The target was an alpha/beta fold hydrolase from Paenibacillaceae.

Target sequence: MAMFTSNGIPIYYEIEGKGFPLIGIQGKDSNLDWWHPATRNALADKYRFIMLDNRGTGRSGHPAEEYGIADMATDVVGLMDELQIEKTYVLGQSMGGMLAQEVALQNPDRVEKLVLVCTTPGVARAALSSQMLELISGKVVLSSPQDSLRLLFPEWFIRDNPALMEQLTKLMQRYPIDQRTASIHDVAYQSFDSYDRLPAISVPTLVIHGEADWIFTPAHAEILAQRIPDAQLLMVPDAGHGVFLQAHERIIERLARFLTVLPLVSANSFVF

Starting minibinder: DLQRYWHTWNDRMLTVYIKFLESLDPDDPEVKKQLAIAKKARADNRRLFKAYKAKNGDDDSGTVPALPL

Co-folded model of the target and the binder:
Amino acid sequence: MAMFTSNGIPIYYEIEGKGFPLIGIQGKDSNLDWWHPATRNALADKYRFIMLDNRGTGRSGHPAEEYGIADMATDVVGLMDELQIEKTYVLGQSMGGMLAQEVALQNPDRVEKLVLVCTTPGVARAALSSQMLELISGKVVLSSPQDSLRLLFPEWFIRDNPALMEQLTKLMQRYPIDQRTASIHDVAYQSFDSYDRLPAISVPTLVIHGEADWIFTPAHAEILAQRIPDAQLLMVPDAGHGVFLQAHERIIERLARFLTVLPLVSANSFVF
Amino acid sequence: DLQRYWHTWNDRMLTVYIKFLESLDPDDPEVKKQLAIAKKARADNRRLFKAYKAKNGDDDSGTVPALPL
Repeated sequence: MAMFTSNGIPIYYEIEGKGFPLIGIQGKDSNLDWWHPATRNALADKYRFIMLDNRGTGRSGHPAEEYGIADMATDVVGLMDELQIEKTYVLGQSMGGMLAQEVALQNPDRVEKLVLVCTTPGVARAALSSQMLELISGKVVLSSPQDSLRLLFPEWFIRDNPALMEQLTKLMQRYPIDQRTASIHDVAYQSFDSYDRLPAISVPTLVIHGEADWIFTPAHAEILAQRIPDAQLLMVPDAGHGVFLQAHERIIERLARFLTVLPLVSANSFVF
Repeated sequence: DLQRYWHTWNDRMLTVYIKFLESLDPDDPEVKKQLAIAKKARADNRRLFKAYKAKNGDDDSGTVPALPL
């Protein structure tokens, strides 16, 4: 449990495990408590798993001045500098995937490999799903936090996993977001666009996406995988926007094959 | 309130999408189709939001629920 100051903003972070660094970036309106405990344990078993509360979320500061995804990405690089990390794996999901893309674009020499989960090069870059159109036309009204879980999961998963749904509902209430911060994040989220810059992401990249994601349809993942030169794609059947929570075991297995265990650089390399 | 938050979020999303579509080839049949769909959805959301505000007032204060997007 630790804090550092990024551009005058206190940023909360946690580190679990040892080895080559892996920074996990959570999505919009969440925080590092959203990493499933099994995911945290599995990643910490192999890597130095570093997690942060993005500015405006959780235990981090809530600046009132407007900012974009690129500004939030500087907090991730600032955390690397605080921890004296020259190069890391970066894993981002949803809005955290937008931050991860910006980190890789602005700091190509600081990213060893990139993992993009349930994310997009830009919210407008693919046709909206029929479910999204129904929702955003105002014909469907989500009236409770439990109803918001329909954004993340197919109905069968919600029905079959009531204990997990209760836990996520409690997480949604633990660190409520103020309306000013929510508006700043909504604008940043909806304004982000990396489409034309994707060919400049030169590092090995794994794109992971749920086939049932209607927030960002699978077309978003296909765009990422096609336009990033060294990209692989894992499409997870029957998984929604909450793909990492829904299918953490399968994703962790795939990550183990993609994220090699790298030794720390040793000063001993110049010893006689 | 969650419903005011959704109507505002919806309008912003549709506006970004419409603006993007309007920057594309206006003679592309798929662009035409998507633009018509998006504009109808925005009109529907605006009509419903206006009706909601008339019934429930125009106060846009307080906290919002987490939307883990």

Nothing was measured in the laboratory; every structure and binding effect here was a computational prediction.

In this binder, T8→K with W9→F was predicted to boost binding, and the pair entered the template, the best design so far. Both sat in the first helix. W9 had rested against the target's I136 and D186; the smaller phenylalanine kept D186, gained Y189 and made a backbone hydrogen bond to Q190. K8 only grazed the target's Q179. A better-seated ring seemed the likelier cause, though neither swap was tested alone.

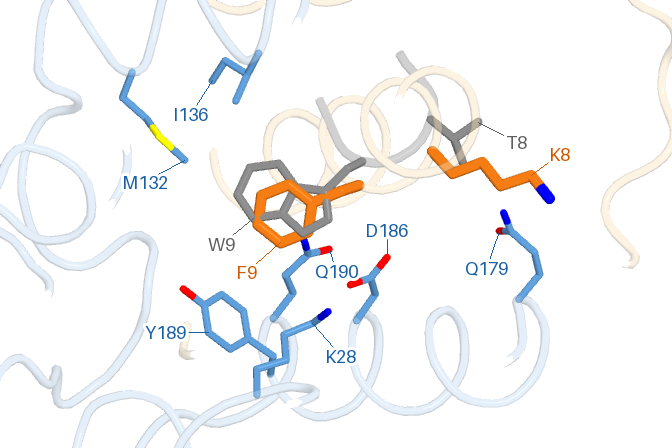
W9→F and T8→K near the target's I136, Q179, D186, Y189 and Q190, with old side chains gray, new ones orange and target residues blue. Each close-up shows one of several predicted models, with close polar atoms joined by dashes; the discussion ignores those that don't recur across predictions.

A note on Y5→F with K8→R: predicted binding went down, and the template stood. In the first helix, Y5 had hydrogen-bonded to the target's K28 and D186. Phenylalanine, lacking the hydroxyl, kept only the contact with A182. R8 brushed the target's Q179 just as lysine had, so the missing hydroxyl was the probable cost.

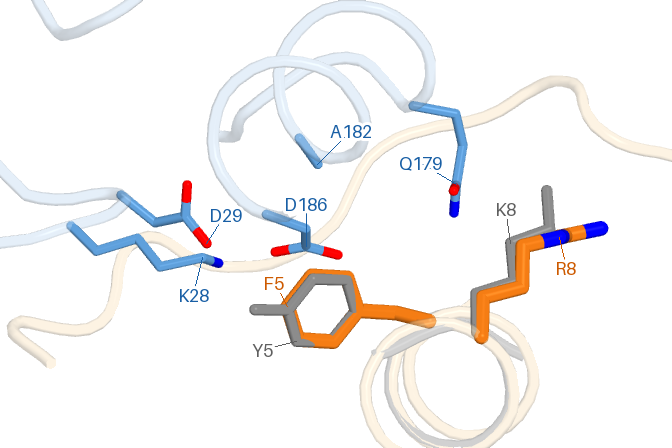
Y5→F and K8→R beside the target's K28, Q179, A182 and D186.

Against the target, the variant with Y17→R and A66→G was a better predicted binder than the template, and replaced it. Farther along the first helix, arginine preserved tyrosine's packing on the target's A124 and L128 and added hydrogen bonds to the backbone of V123 and A126. Its long stem and hydrogen-donating tip plausibly suited this loop. In the binder's tail, G66 lost side-chain contact with the target's M172 but kept the backbone bond. The two effects were not separated.

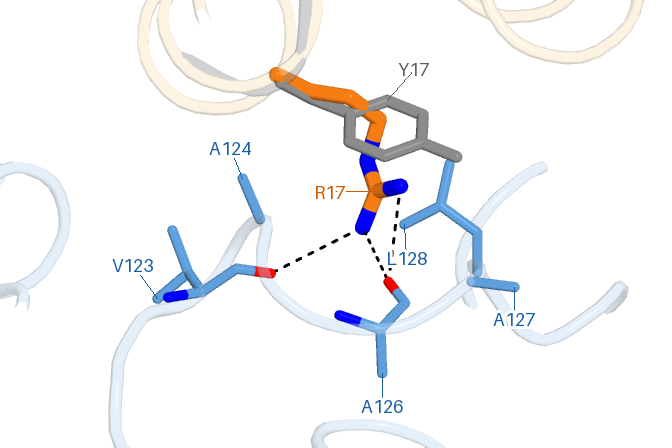
Y17→R with the target's V123, A124, A126 and L128.

For W6→L, the computed call was better, and the swap was carried forward. This first-helix tryptophan had touched the target's L135, L142 and L151, whereas leucine touched only L142. Elsewhere, binder residues Y5, M13 and T63 gained contacts with the target's A182, M132 and D178, respectively. The local contacts did not explain the gain, though less bulk may have let the helix settle.

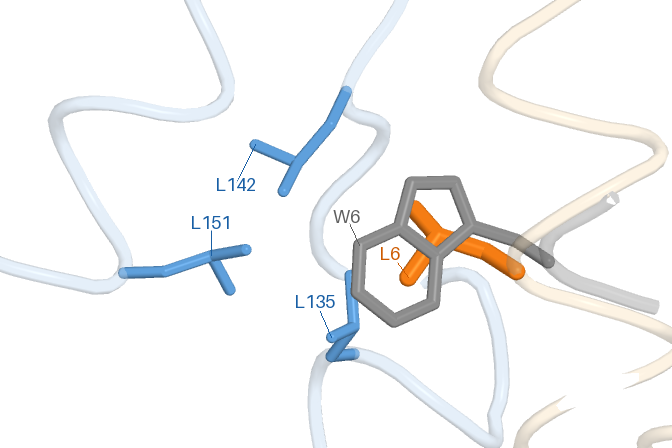
W6→L beside the target's L135, L142 and L151.

The predicted verdict on L2→I was essentially unchanged binding, so leucine stayed. At the start of the first helix, it had lain against the target's L142, S144 and S148; isoleucine lay against S143 and S144. Either branched hydrophobic side chain apparently served here.

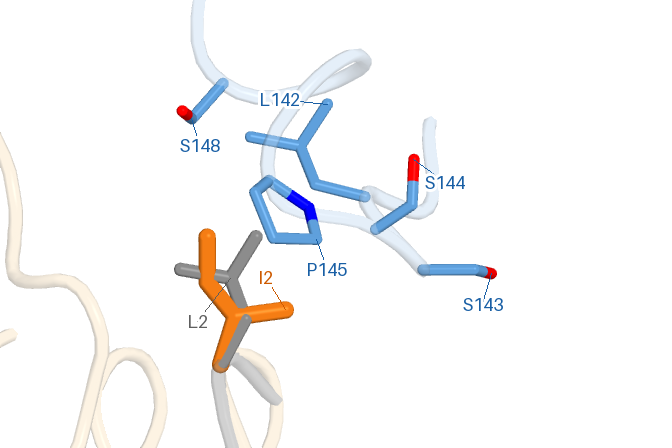
L2→I near the target's L142, S143, S144 and S148.

In this binder, D60→E made little difference to predicted binding and was not kept. Both acids, in the loop leading into the tail, only skimmed the target's Q179, so the extra methylene found no new partner.

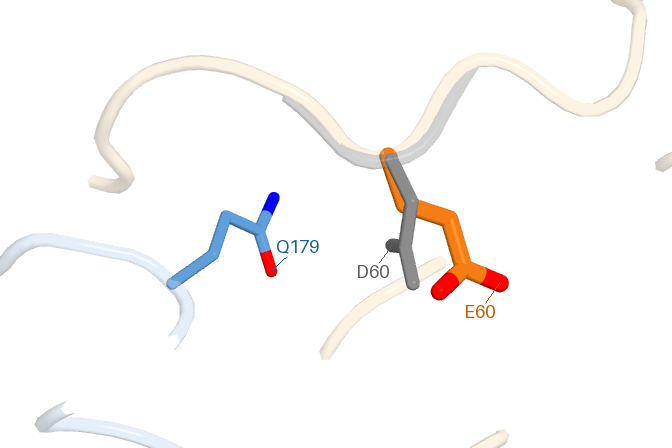
D60→E beside the target's Q179.

With R17→V and A41→V, predicted binding fell sharply, and the pair was dropped. Valine could not reproduce arginine's bonds to the backbone of the target's V123 and A126, and it left A124 and L128 for I136. The whole binder shifted, breaking the bonds from its Y5 to the target's K28 and D29. Position 41, in the second helix, had only faint contact before and after, which pointed to the loss of arginine.

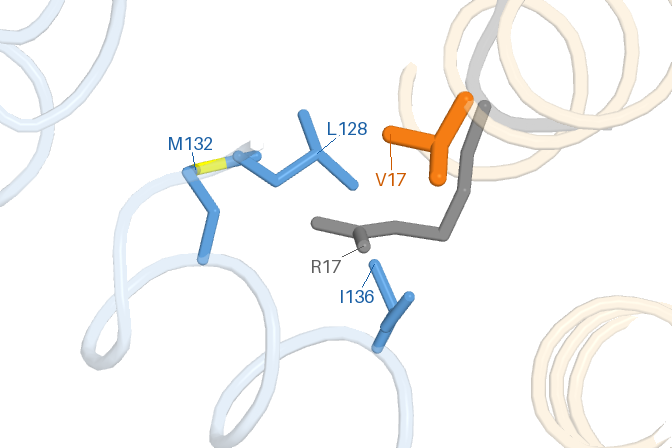
R17→V near the target's L128, M132 and I136, with the old binder laid onto the new pose.

The variant with L2→I and R17→K was predicted to be a far worse binder than the template, and was set aside. Lysine kept the positive charge but lost arginine's backbone partners, resting on the target's I136 instead. I2 had no lasting contact. Because L2→I alone had been tolerated, the result suggested that charge could not substitute for arginine's forked, hydrogen-bonding tip.

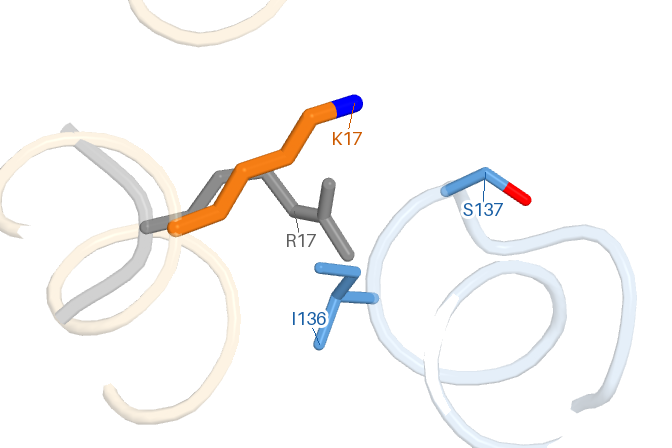
R17→K near the target's I136 and S137, with the old binder laid onto the new pose.

For L67→K with L69→I, the computed call was far worse, and neither was kept. The binder's terminal leucine had nestled against the target's L151, Y189 and I215. Isoleucine retained the backbone bonds to the target's K28, S94 and M95, but its side chain met K28 and H241 instead. K67 bonded to the target's D29 through the backbone and touched L151. Branching nearer the backbone may have spoiled the terminal fit, though the lysine could also have contributed.

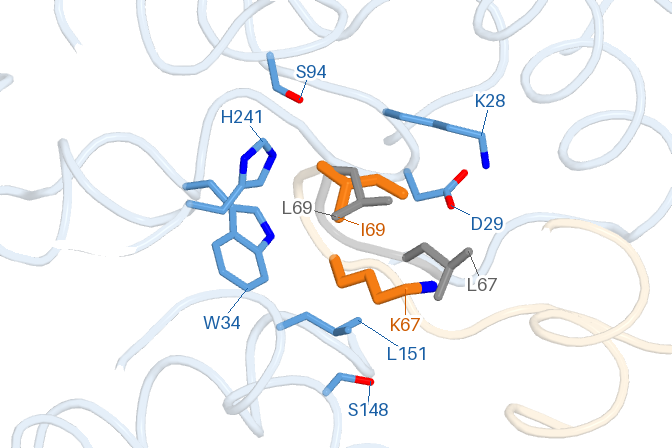
L69→I and L67→K among the target's K28, D29, S94, L151 and H241.

The predicted verdict on P68→N with L69→H was reduced binding, leaving the template in place. Asparagine kept proline's contact with the target's W34, lost L152 and formed hydrogen bonds to the target's K28, D29, S30 and Q93. Histidine bonded to the target's D29 but gave up L151, Y189 and I215. The new polar bonds apparently did not repay the lost hydrophobic packing.

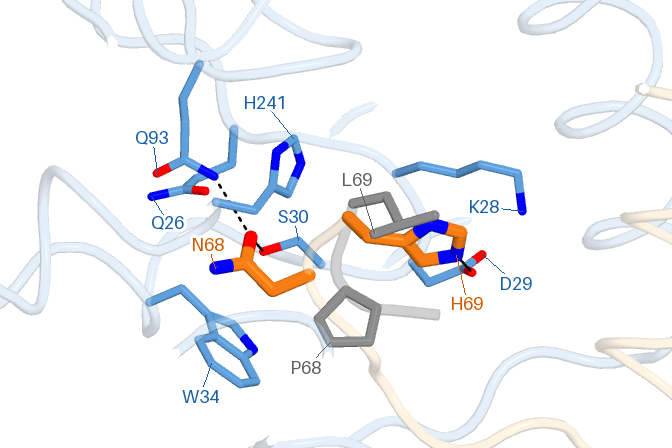
P68→N and L69→H with the target's K28, D29, S30, W34 and Q93.

In this binder, K8→R with F20→E was predicted to reduce binding and was discarded. In the first helix, F20 had covered the target's A124 and R125. Glutamate kept A124 and formed a salt bridge with R125, while position 8 remained peripheral. An ion pair, which must compete with water, may have been worth less than the ring's broad surface.

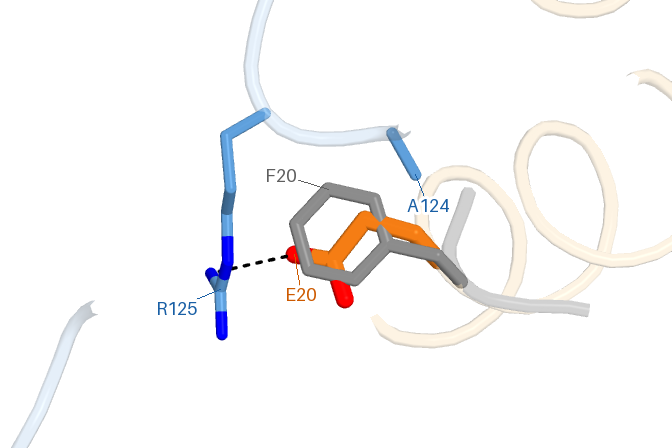
F20→E beside the target's A124 and R125.

With R12→Y and A41→P, predicted binding went down, so the template held. From the first helix, R12 had formed a salt bridge with the target's D186 and a hydrogen bond with S183, while packing on V187 and Q190. Tyrosine merely leaned on D186 and Q190. P41 touched the target's L133, but proline tends to disrupt helices, so either swap could have been responsible.

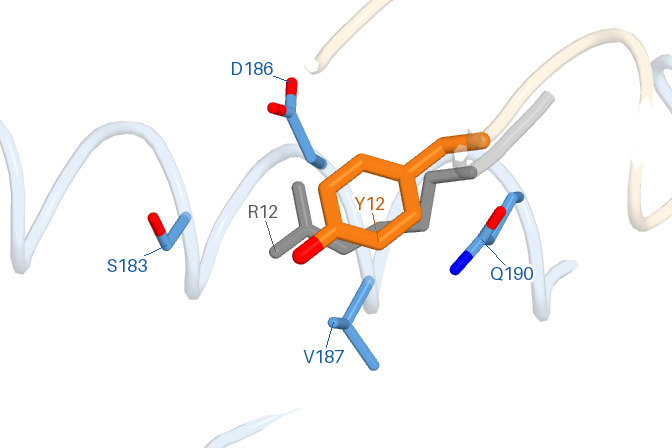
R12→Y with the target's S183, D186, V187 and Q190.

The variant with D1→N and A41→G was about as good a predicted binder as the template, and was not adopted. The binder's first residue had no stable contact in either form. A41 had only brushed the target's L133 and I136, and glycine still brushed I136, so there was evidently little to lose.

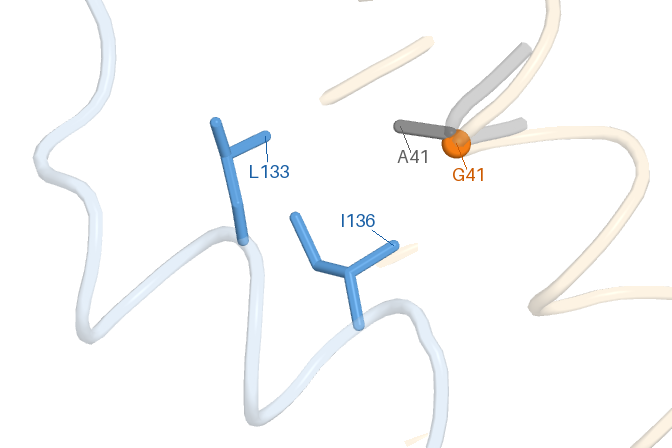
A41→G near the target's L133 and I136.

For A41→G with L69→F, the computed call was worse, and the template stayed. Phenylalanine reached leucine's partners on the target, L151, Y189 and I215, and kept the backbone bond to S94, but lost those to K28 and M95. Since the barely engaged G41 had been tolerated in the previous round, the larger ring had probably pushed the tail's backbone out of place.

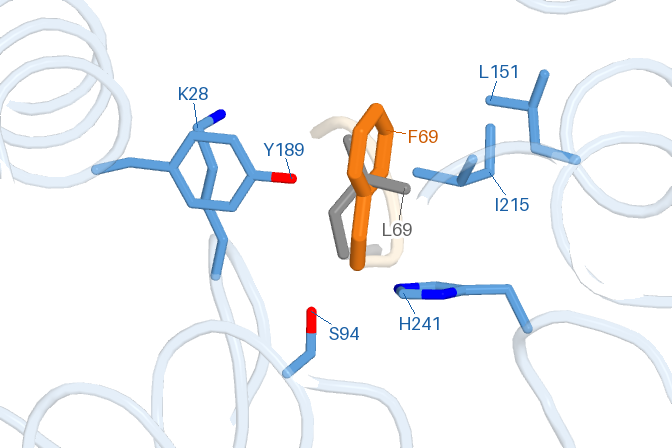
L69→F among the target's K28, S94, L151, Y189 and I215.

The predicted verdict on L2→A with V16→L was greatly reduced binding, and both were rejected. Alanine lost all of leucine's packing on the target's L142, S144 and S148. Farther down the same helix, L16 kept valine's contact with the target's Q190 and added D186, while the binder's F9, R12 and M13 each lost a partner. Too little bulk at position 2, crowding at 16, or both could have been the cause.

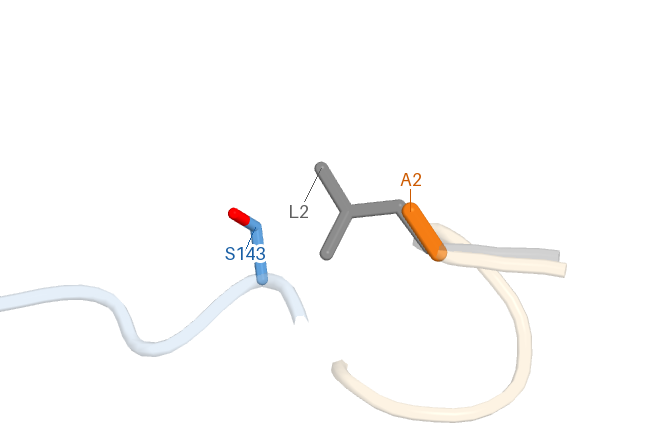
L2→A near the target's S143, with the old binder laid onto the new pose.

In this binder, M13→N with R17→L lowered predicted binding and was not retained. On the first helix, the shorter, polar asparagine kept the target's Q190 but lost methionine's hydrophobic partners, L128 and M132. L17 still packed on the target's A124 and L128 but could not hydrogen-bond to the loop. Both losses plausibly mattered.

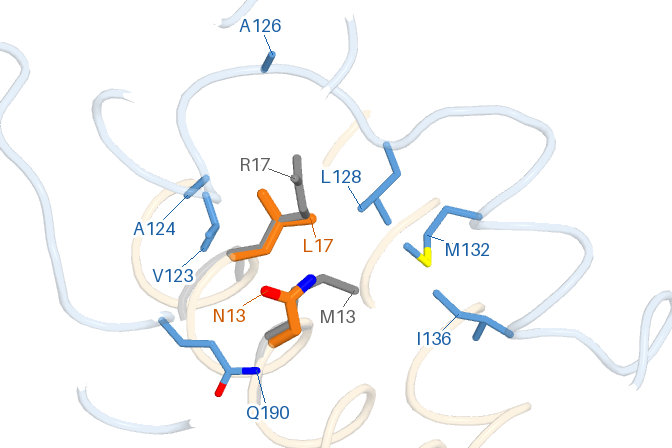
R17→L and M13→N with the target's V123, A124, A126, L128, M132 and Q190.

With N10→F and T63→D, predicted binding stayed about level, and the template was unchanged. F10, in the first helix, added the target's L135 to the existing I136 contact. D63, in the tail, kept the target's P176 and I177 but lost the like-charged D178. The binder's R17 also traded its V123 bond for one to A124 and left L128. These changes were either minor or offsetting.

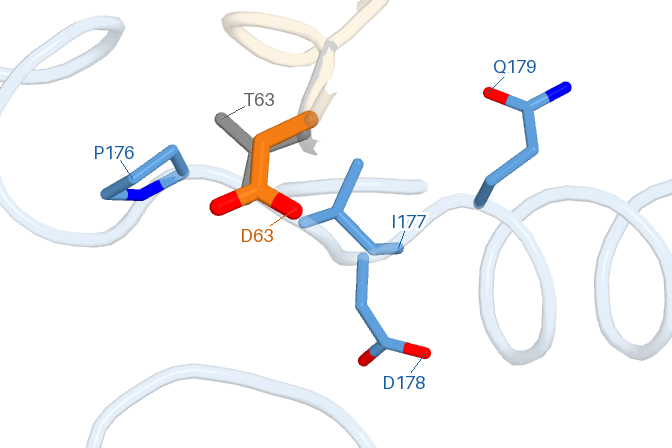
T63→D beside the target's P176, I177, D178 and Q179.

The best design overall came from the fourth round. It carried W6→L, T8→K, W9→F, Y17→R and A66→G, and was predicted to bind far better than the starting design, with a confidently modelled interface.

Final minibinder: DLQRYLHKFNDRMLTVRIKFLESLDPDDPEVKKQLAIAKKARADNRRLFKAYKAKNGDDDSGTVPGLPL

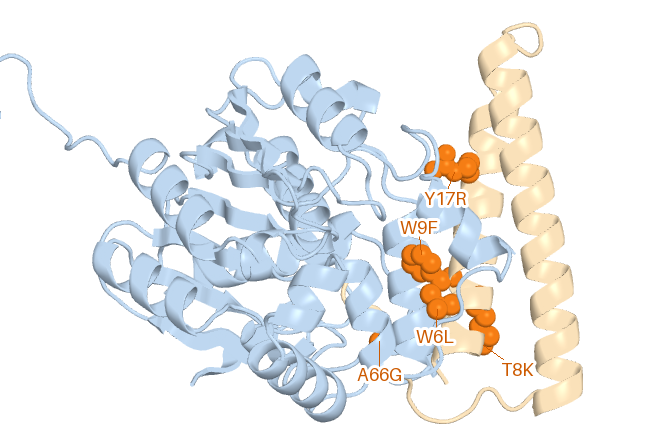
The whole final complex, with the target pale blue, the binder pale orange and side chains that differ from the start as orange spheres.

For this target, the predictions favored an interface carried by the binder's first helix and tail. Along the helix, they preferred leucine or isoleucine at 2, leucine over tryptophan at 6, phenylalanine at 9, methionine at 13 and phenylalanine at 20. The favored polar anchors were Y5, bonding to the target's K28 and D29; R12, pairing with its D186; and R17, gripping its backbone at V123 and A126. In the tail, they favored P68 against the target's W34 and L152, and L69 against its L151, Y189 and I215, with the backbone bonds intact. Most of these preferences were inferred from paired swaps.

The predictions argued against replacing R17, even with lysine, changing the shape of L69, removing the hydroxyl of Y5, or trading hydrophobic packing for new polar contacts. Binder positions 1, 10, 41, 60 and 63 tolerated some change without a predicted gain, although proline and valine at 41 appeared only in designs predicted to bind less well.